An exposed strand edge, a patch of aliphatic side chains and several carboxylates lie close together at this site on the UPF0434 protein DEP84_29515 from Chloroflexota. A binder that displaces water here has to cover nonpolar surface without leaving backbone groups or charges unpaired.

The target sequence was: MDKLAGEPVYQGGSAPTGTDAPEVKPLDESELGGEISQELLDILVCPLDKGPLELIDGGKWLLNPRNGYRYPIRGGIPIMLIEEGEKYQDPSLIRATL

The starting nanobody sequence was: DVQLVESGGGLVNPGGSLRLSCAASGRSIRYHRMGWFRQAPGKEREFVVAIRGGKIFPDAVSLEGRFTISRDNAKNTVYLQINSLRPEDTAVYYCASSIIVGLAGYNRPEGYHYWGQGTLVTVSS

Co-folded model of the target and the binder:
């Protein structure tokens, strides 16, 4: 059942699903930011806890200061997925709740 | 970090006008919510008005329409125009800056991350 024509075929073995998750690599932050809709900023909340977010690093990230989750902004579009927040979490940015 | 320096305070006659300035340095305040607070002797710090983008908070009249906030992003500066001054407007006026998006805490001191040292406005009686 193996296909050799340029497709990575399964050799009948299993891929380690829990250990195949890539390590988080540093994101190239020079690609983040962009012009952000003010109307969008007025309504954004953290998708995890529905709490307030902070716009940091010159508009590159939306930070949840309670848990350190960071949501990247690409081309002015916030990537508001819990998975992105966890992936780019920075615990050093956790601050007292406002 | 943002550093805020207020200026333009002074002694004015009742019915007069004054324009306060808040110059920000260290970081652009373009996406920040900027607010003005005041504290009269013996009183708690009181919210006056705030702005983010082109939107002013509260939507309605601030202190009977006598206070108007504006910003100049090119100069990294926020202004407070105070008209029809009264003796009860005597206070130290503070500029504040928040990086919170949305409306959380816009009218409370706890909703702001950076504060200036204040500028005194005295309205003679």
């Amino acid at each position: 059942m193996d296909k050799l024509a340029g497709e990575p075929v399964y050799q009948g073995g299993s891929a380690p699903t829990g250990t195949d998750a890539p390590e988080v690599k540093p994101l190239d932050e020079s690609e983040l930011g962009g012009e952000i809709s003010q109307e969008l900023l007025d309504i954004l909340v953290c998708p995890l806890d529905k709490g307030p977010l902070e716009l940091i690093d010159g508009g590159k990230w939306l930070l949840n200061p309670r848990n350190g989750y960071r949501y990247p902004i690409r081309g002015g579009i916030p990537i508001m997925l819990i998975e992105e927040g966890e992936k780019y979490q920075d615990p050093s940015l956790i601050r007292a709740t406002l | 970090d943002v550093q805020l320096v207020e200026s333009g305070g002074g002694l004015v006659n009742p019915g007069g006008s004054l324009r306060l300035s808040c110059a920000a340095s260290g970081r652009s305040i373009r996406y920040h919510r900027m607010g003005w607070f005041r504290q009269a002797p013996g009183k708690e710090r009181e919210f006056v008005v705030a702005i983010r983008g082109g939107k002013i908070f509260p939507d309605a009249v601030s202190l009977e329409g006598r206070f108007t906030i504006s910003r100049d992003n090119a100069k990294n500066t926020v202004y407070l125009q105070i008209n029809s001054l009264r003796p009860e407007d005597t206070a130290v006026y503070y500029c504040a800056s928040s990086i919170i998006v949305g409306l959380a805490g816009y009218n409370r001191p706890e909703g702001y991350h950076y504060w200036g040292q204040g500028t005194l406005v005295t309205v003679s009686s």

Residues are numbered sequentially along each chain, not by an antibody scheme. Every structure and effect on binding was predicted by a model, and none was measured.

In the starting pose, the binder's CDR3 ran along the target strand, with backbone hydrogen bonds from I99, V101 and G102 to target L55, L53 and L41, respectively. Binder R30 and R52 formed salt bridges with target E35 and D42. Each trial made one swap in the parent sequence, meaning the best design up to that point, and was compared with it.

Trial 1 made the swap R52→S in CDR2, and the predicted effect was negative. The arginine had paired with target D42, whereas the serine variant could not be placed reliably. A short, neutral side chain probably lacked both the reach and the charge to engage that carboxylate.

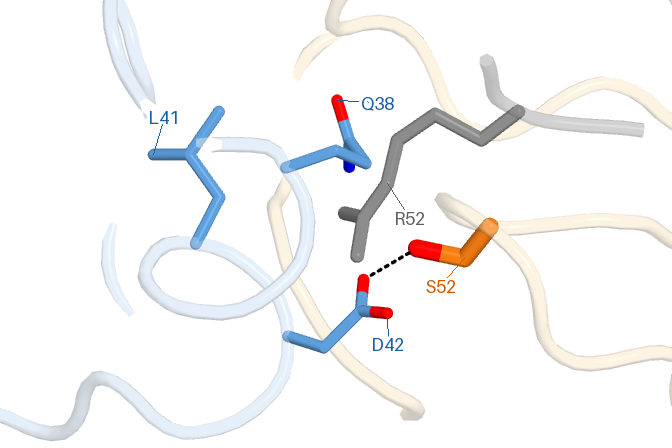
R52→S with target Q38, L41 and D42, showing the old side chain in gray, the new one in orange and target residues in blue. In every panel, a dashed line is a polar contact in that particular model; some don't hold up in repeat predictions, and the text doesn't count them.

In trial 2, Y31→E in CDR1 gave a predicted loss. The tyrosine had rested against target L55, and with glutamate the model found no dependable binding mode. A carboxylate was presumably a poor substitute for a ring beside a leucine, especially on an already acidic surface.

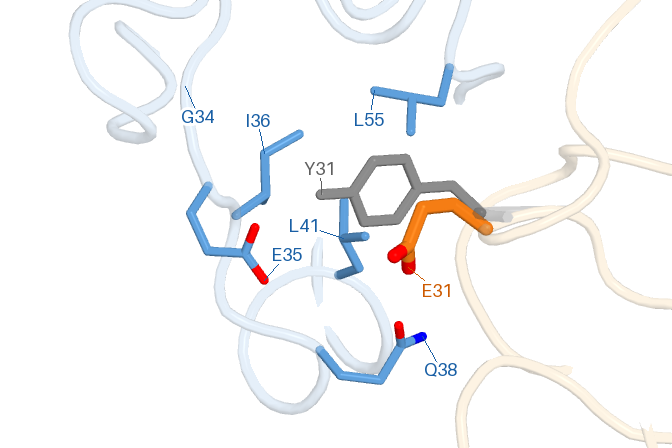
Y31→E, laid onto the earlier design's pose, with target E35, I36, Q38, L41 and L55.

Trial 3, I99→L in CDR3, came out ahead in the prediction and became the parent sequence. Leucine kept the contact with target E54 and the backbone hydrogen bond to target L55, while binder H113 gained packing against E54. Moving the side-chain branch away from the backbone may have let these neighbors settle closer together.

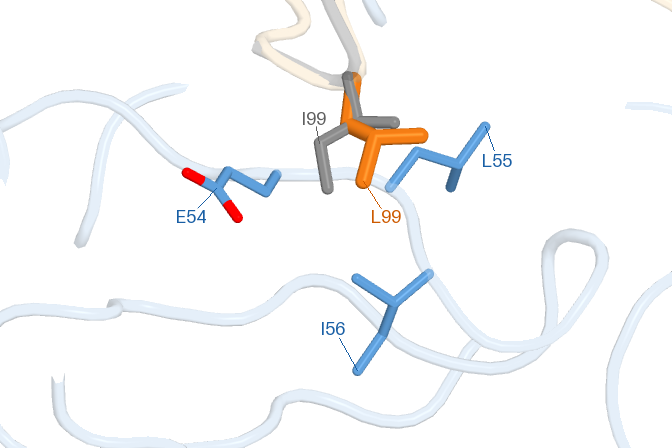
I99→L with target E54, L55 and I56.

K55→R in CDR2, trial 4, left the prediction about the same and was not kept. Both lysine and arginine made a salt bridge with target D42, suggesting that either cation could serve here.

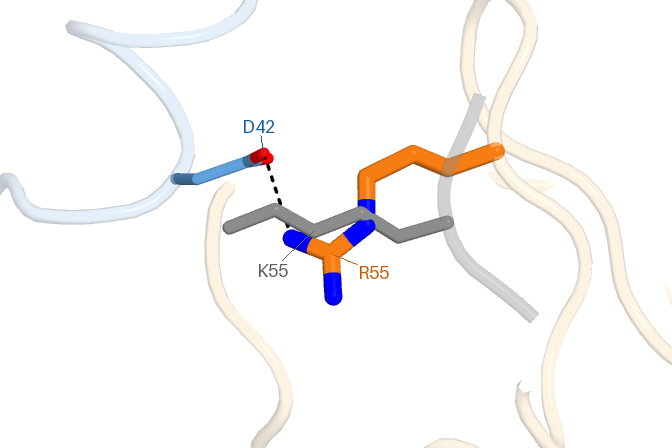
K55→R with target D42.

In trial 5, G111→N in CDR3 made no appreciable predicted difference, and the parent sequence stayed in place. Either residue only grazed target L98. Elsewhere, binder L103 gained contact with target D42 while binder A104 lost contact with target P52, changes that may have offset each other.

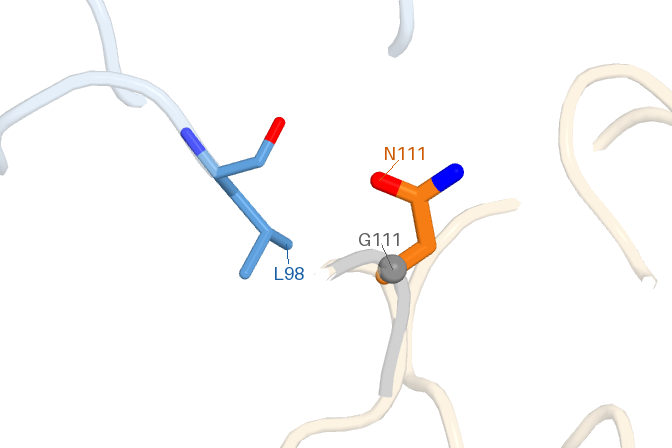
G111→N beside target L98.

With G102→K in CDR3, the design in trial 6 was far less likely to bind, by the model. In the parent sequence, glycine lay in only light contact with target L41 and D42, and the lysine variant had no reliable pose. Despite the nearby acid, there was probably too little room for a long side chain, or the loop needed glycine's flexibility.

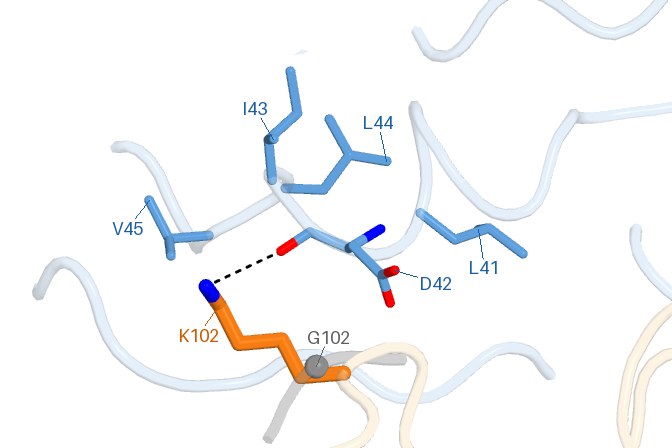
G102→K with target L41, D42, I43, L44 and V45.

Trial 7 introduced A104→L in CDR3, which was expected to give a weaker binder. Alanine had sat against target P52, and leucine kept that contact while also reaching target L98. Extra nonpolar contact was therefore no guarantee of improvement, though the contacts did not reveal the source of the penalty.

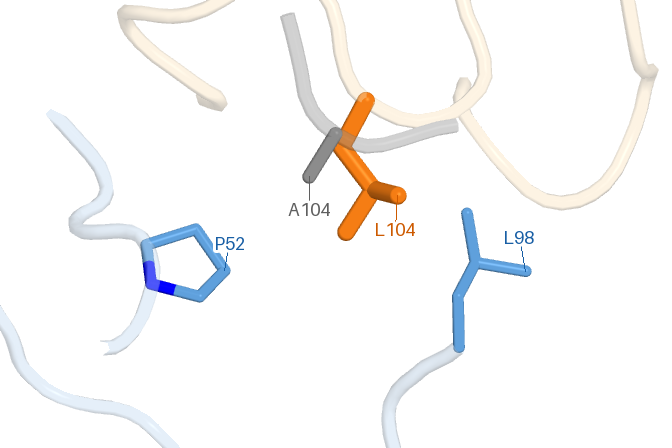
A104→L with target P52 and L98.

In trial 8, L103→S in CDR3 produced a large predicted gain and was carried forward alongside L99. Neither leucine nor serine touched the target consistently. The new contacts arose in other loops: binder Y31 met target Q38, while binder R52 hydrogen-bonded to the Q38 backbone and packed against target D42. The effect thus appeared indirect, perhaps because a small polar residue in CDR3 let CDR1 and CDR2 sit closer to the target helix.

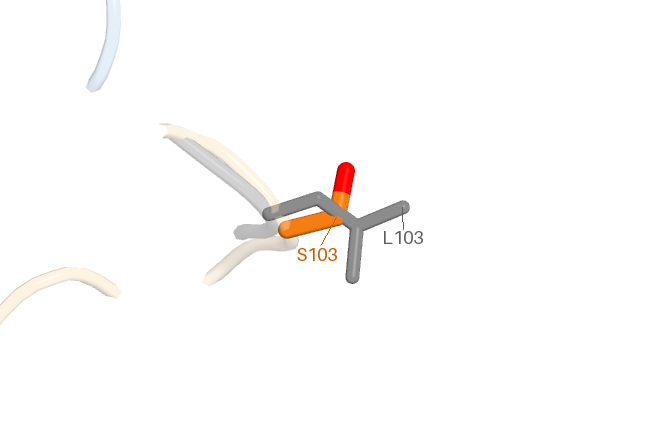
L103→S, with no target residue close enough to be drawn.

Trial 9 tested A104→E, which came out behind the new parent sequence in the prediction. Like leucine, glutamate touched target L98 as well as P52, and binder R52 lost its hydrogen bonds to the backbone and side chain of target Q38. Added negative charge may have suited this acidic target poorly, although charge could not account for the earlier loss with leucine.

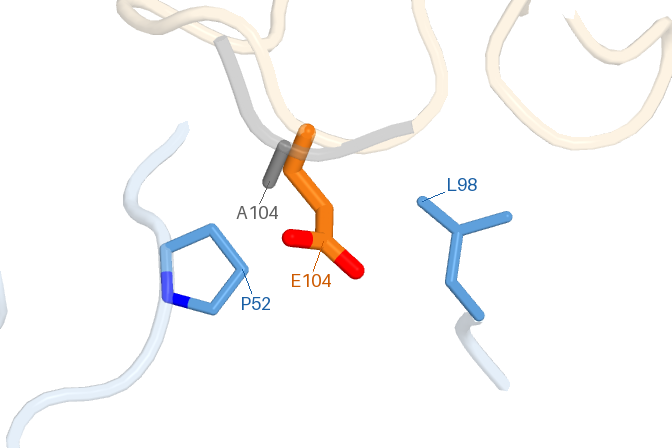
A104→E with target P52 and L98.

For Y31→H in trial 10, the predicted effect was strongly negative. By then, the tyrosine lay against target I36, Q38, L41 and L55 and hydrogen-bonded to the I36 backbone. Histidine retained only L55, and binder R52 lost its bond to the Q38 backbone. Together with the glutamate result, this suggested that the position needed tyrosine's larger ring to cover the patch and its hydroxyl to reach the backbone.

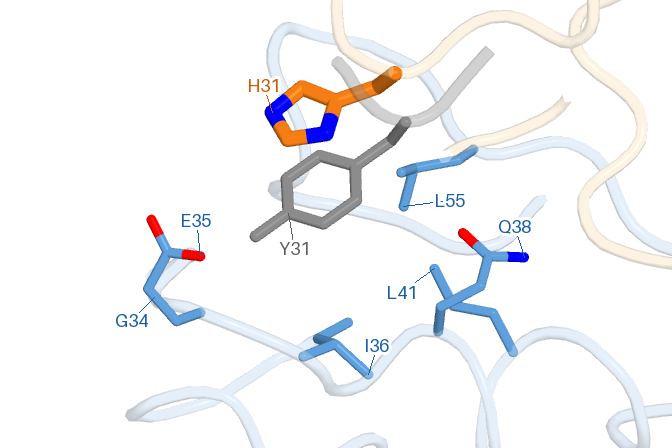
Y31→H with target E35, I36, Q38, L41 and L55.

V101→R in CDR3 brought a large predicted loss in trial 11. Valine had nestled among target L41, L53, L55 and L62 while pairing with the L53 backbone, and the model could not settle on a pose with arginine. Burying a long, charged side chain among leucines would be costly and could also pull the paired backbones apart.

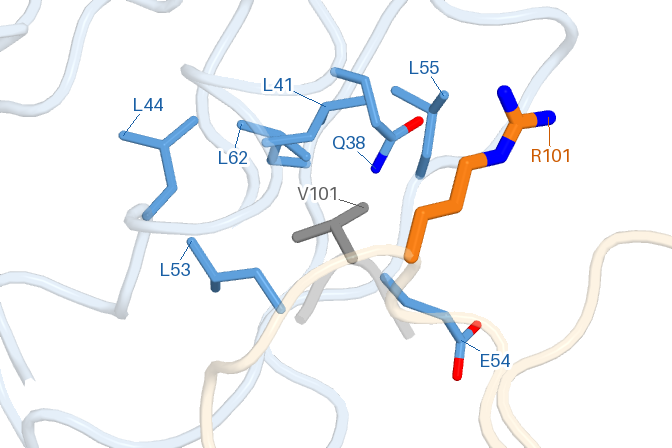
V101→R with target L41, L44, L53, L55 and L62.

Trial 12, A104→Y, finished about level with the parent sequence in the prediction and was not retained. Tyrosine preserved the contact with target P52, and binder R30 gained packing against target E35. Size alone therefore did not explain the losses with leucine and glutamate. Both had packed against target L98 whereas tyrosine did not, a possible but unproven reason for the difference.

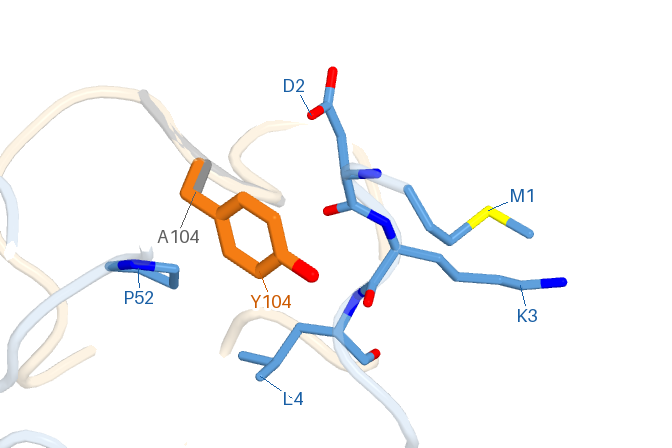
A104→Y, with the old binder laid onto the new pose, and target M1, D2, K3, L4 and P52.

In trial 13, H113→Y in CDR3 was expected to make a much weaker binder. Histidine and tyrosine each hydrogen-bonded to target E54 and lay against it, so the contacts left this result unexplained.

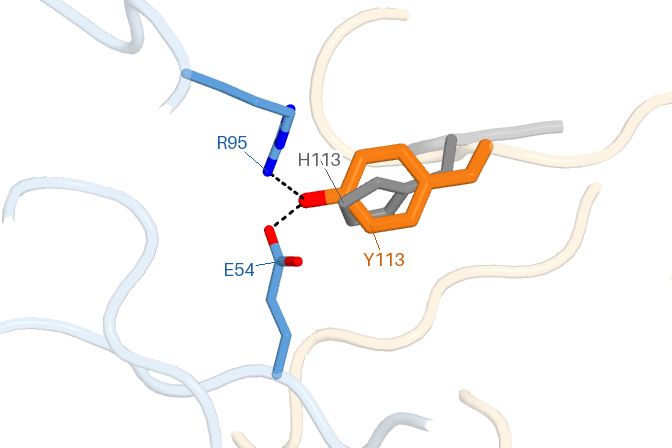
H113→Y with target E54 and R95.

Trial 14 made the swap L99→I, with an essentially neutral predicted effect, and leucine stayed. Isoleucine kept the contact with target E54 and the backbone bond to target L55, although packing was lost between binder V101 and L55 and between binder H113 and E54. Leucine's advantage in trial 3 was thus not evident with S103 present, and may have depended on the rest of the loop.

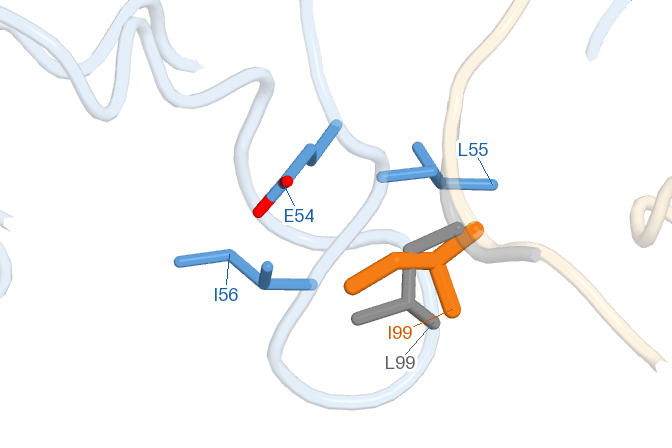
L99→I with target E54, L55 and I56.

G102→P, in trial 15, came out far behind in the prediction. Glycine had only brushed target L41 and D42, yet no trustworthy pose emerged with proline, which restricts the backbone and removes its amide hydrogen. Since lysine had also fared badly, the loop seemed to rely on glycine's small size or conformational freedom.

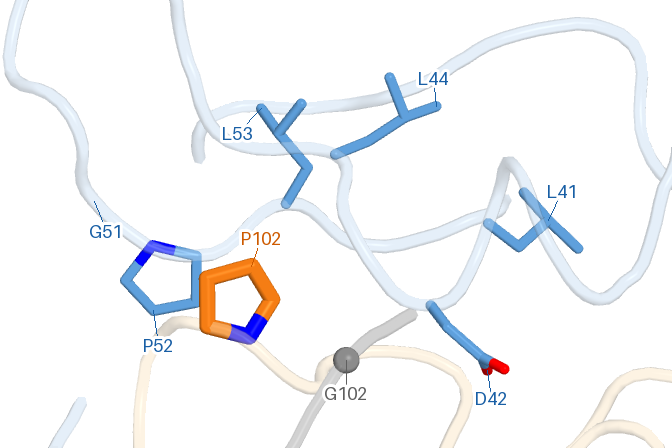
G102→P, laid onto the earlier design's pose, with target L41, D42, L44, P52 and L53.

In trial 16, I100→T in CDR3 left the design about as likely to bind, by the model, and was not adopted. Isoleucine had skimmed target P52, L53, E54 and L98, and threonine did the same except at L98. Binder V101 also lost contact with target L55. Such slight engagement probably explained why position 100 accepted a more polar residue.

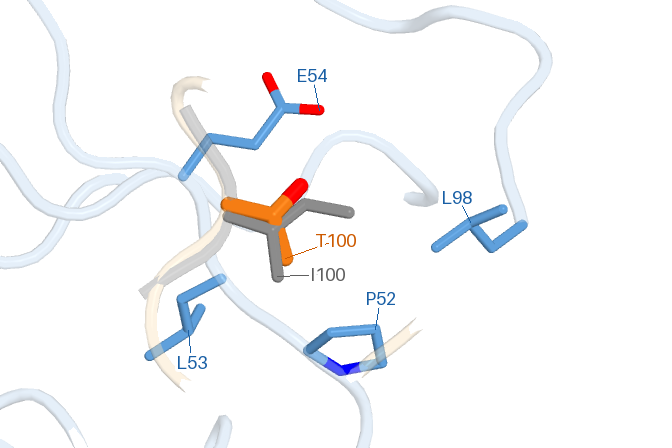
I100→T with target P52, L53, E54 and L98.

Trial 17 tested H113→A and returned a predicted loss. Alanine gave up histidine's hydrogen bond and packing with target E54 and made no lasting contact of its own, while binder R52 lost its hydrogen bonds to target Q38. The E54 interaction probably contributed, but tyrosine had kept it and suffered a larger predicted loss, so histidine's particular shape may also have mattered.

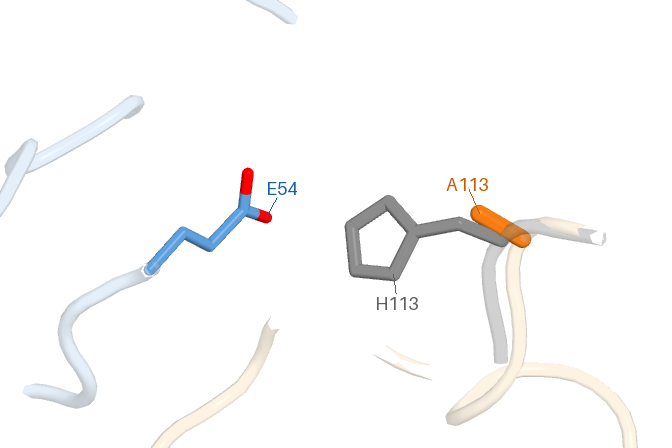
H113→A with target E54.

The best design overall was the one from trial 8, carrying I99→L + L103→S. It came out far ahead of the starting nanobody in the prediction, and its interface was modelled with moderate confidence.

Its sequence was: DVQLVESGGGLVNPGGSLRLSCAASGRSIRYHRMGWFRQAPGKEREFVVAIRGGKIFPDAVSLEGRFTISRDNAKNTVYLQINSLRPEDTAVYYCASSLIVGSAGYNRPEGYHYWGQGTLVTVSS

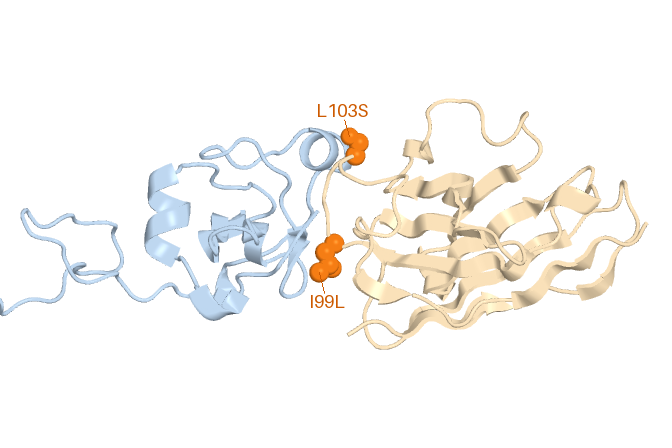
The whole final complex, with the target in pale blue, the binder in pale orange and the side chains that differ from the start as orange spheres.

Taken together, the predictions favored a CDR3 that paired its backbone with target L53 and L55 and placed a compact hydrophobic side chain, V101, among the target's leucines. Around that core, they favored tyrosine at binder position 31 to span target I36, Q38, L41 and L55, arginine at 52 to engage target Q38 and D42, and histidine at 113 against target E54. Binder R30 paired with target E35 but was never varied. Within CDR3, the model preferred glycine at 102 and serine over leucine at 103, although neither made much contact. It accepted leucine or isoleucine at 99 once S103 was present, and alanine or tyrosine at 104 against target P52. The swaps tried at binder positions 55, 100 and 111 made little difference.

The predictions argued most strongly against arginine at binder position 101, lysine or proline at 102, histidine at 31 and tyrosine at 113. They also disfavored glutamate at 31 or 104, leucine at 104, and shortening the side chains at 52 and 113 that reached the target's carboxylates.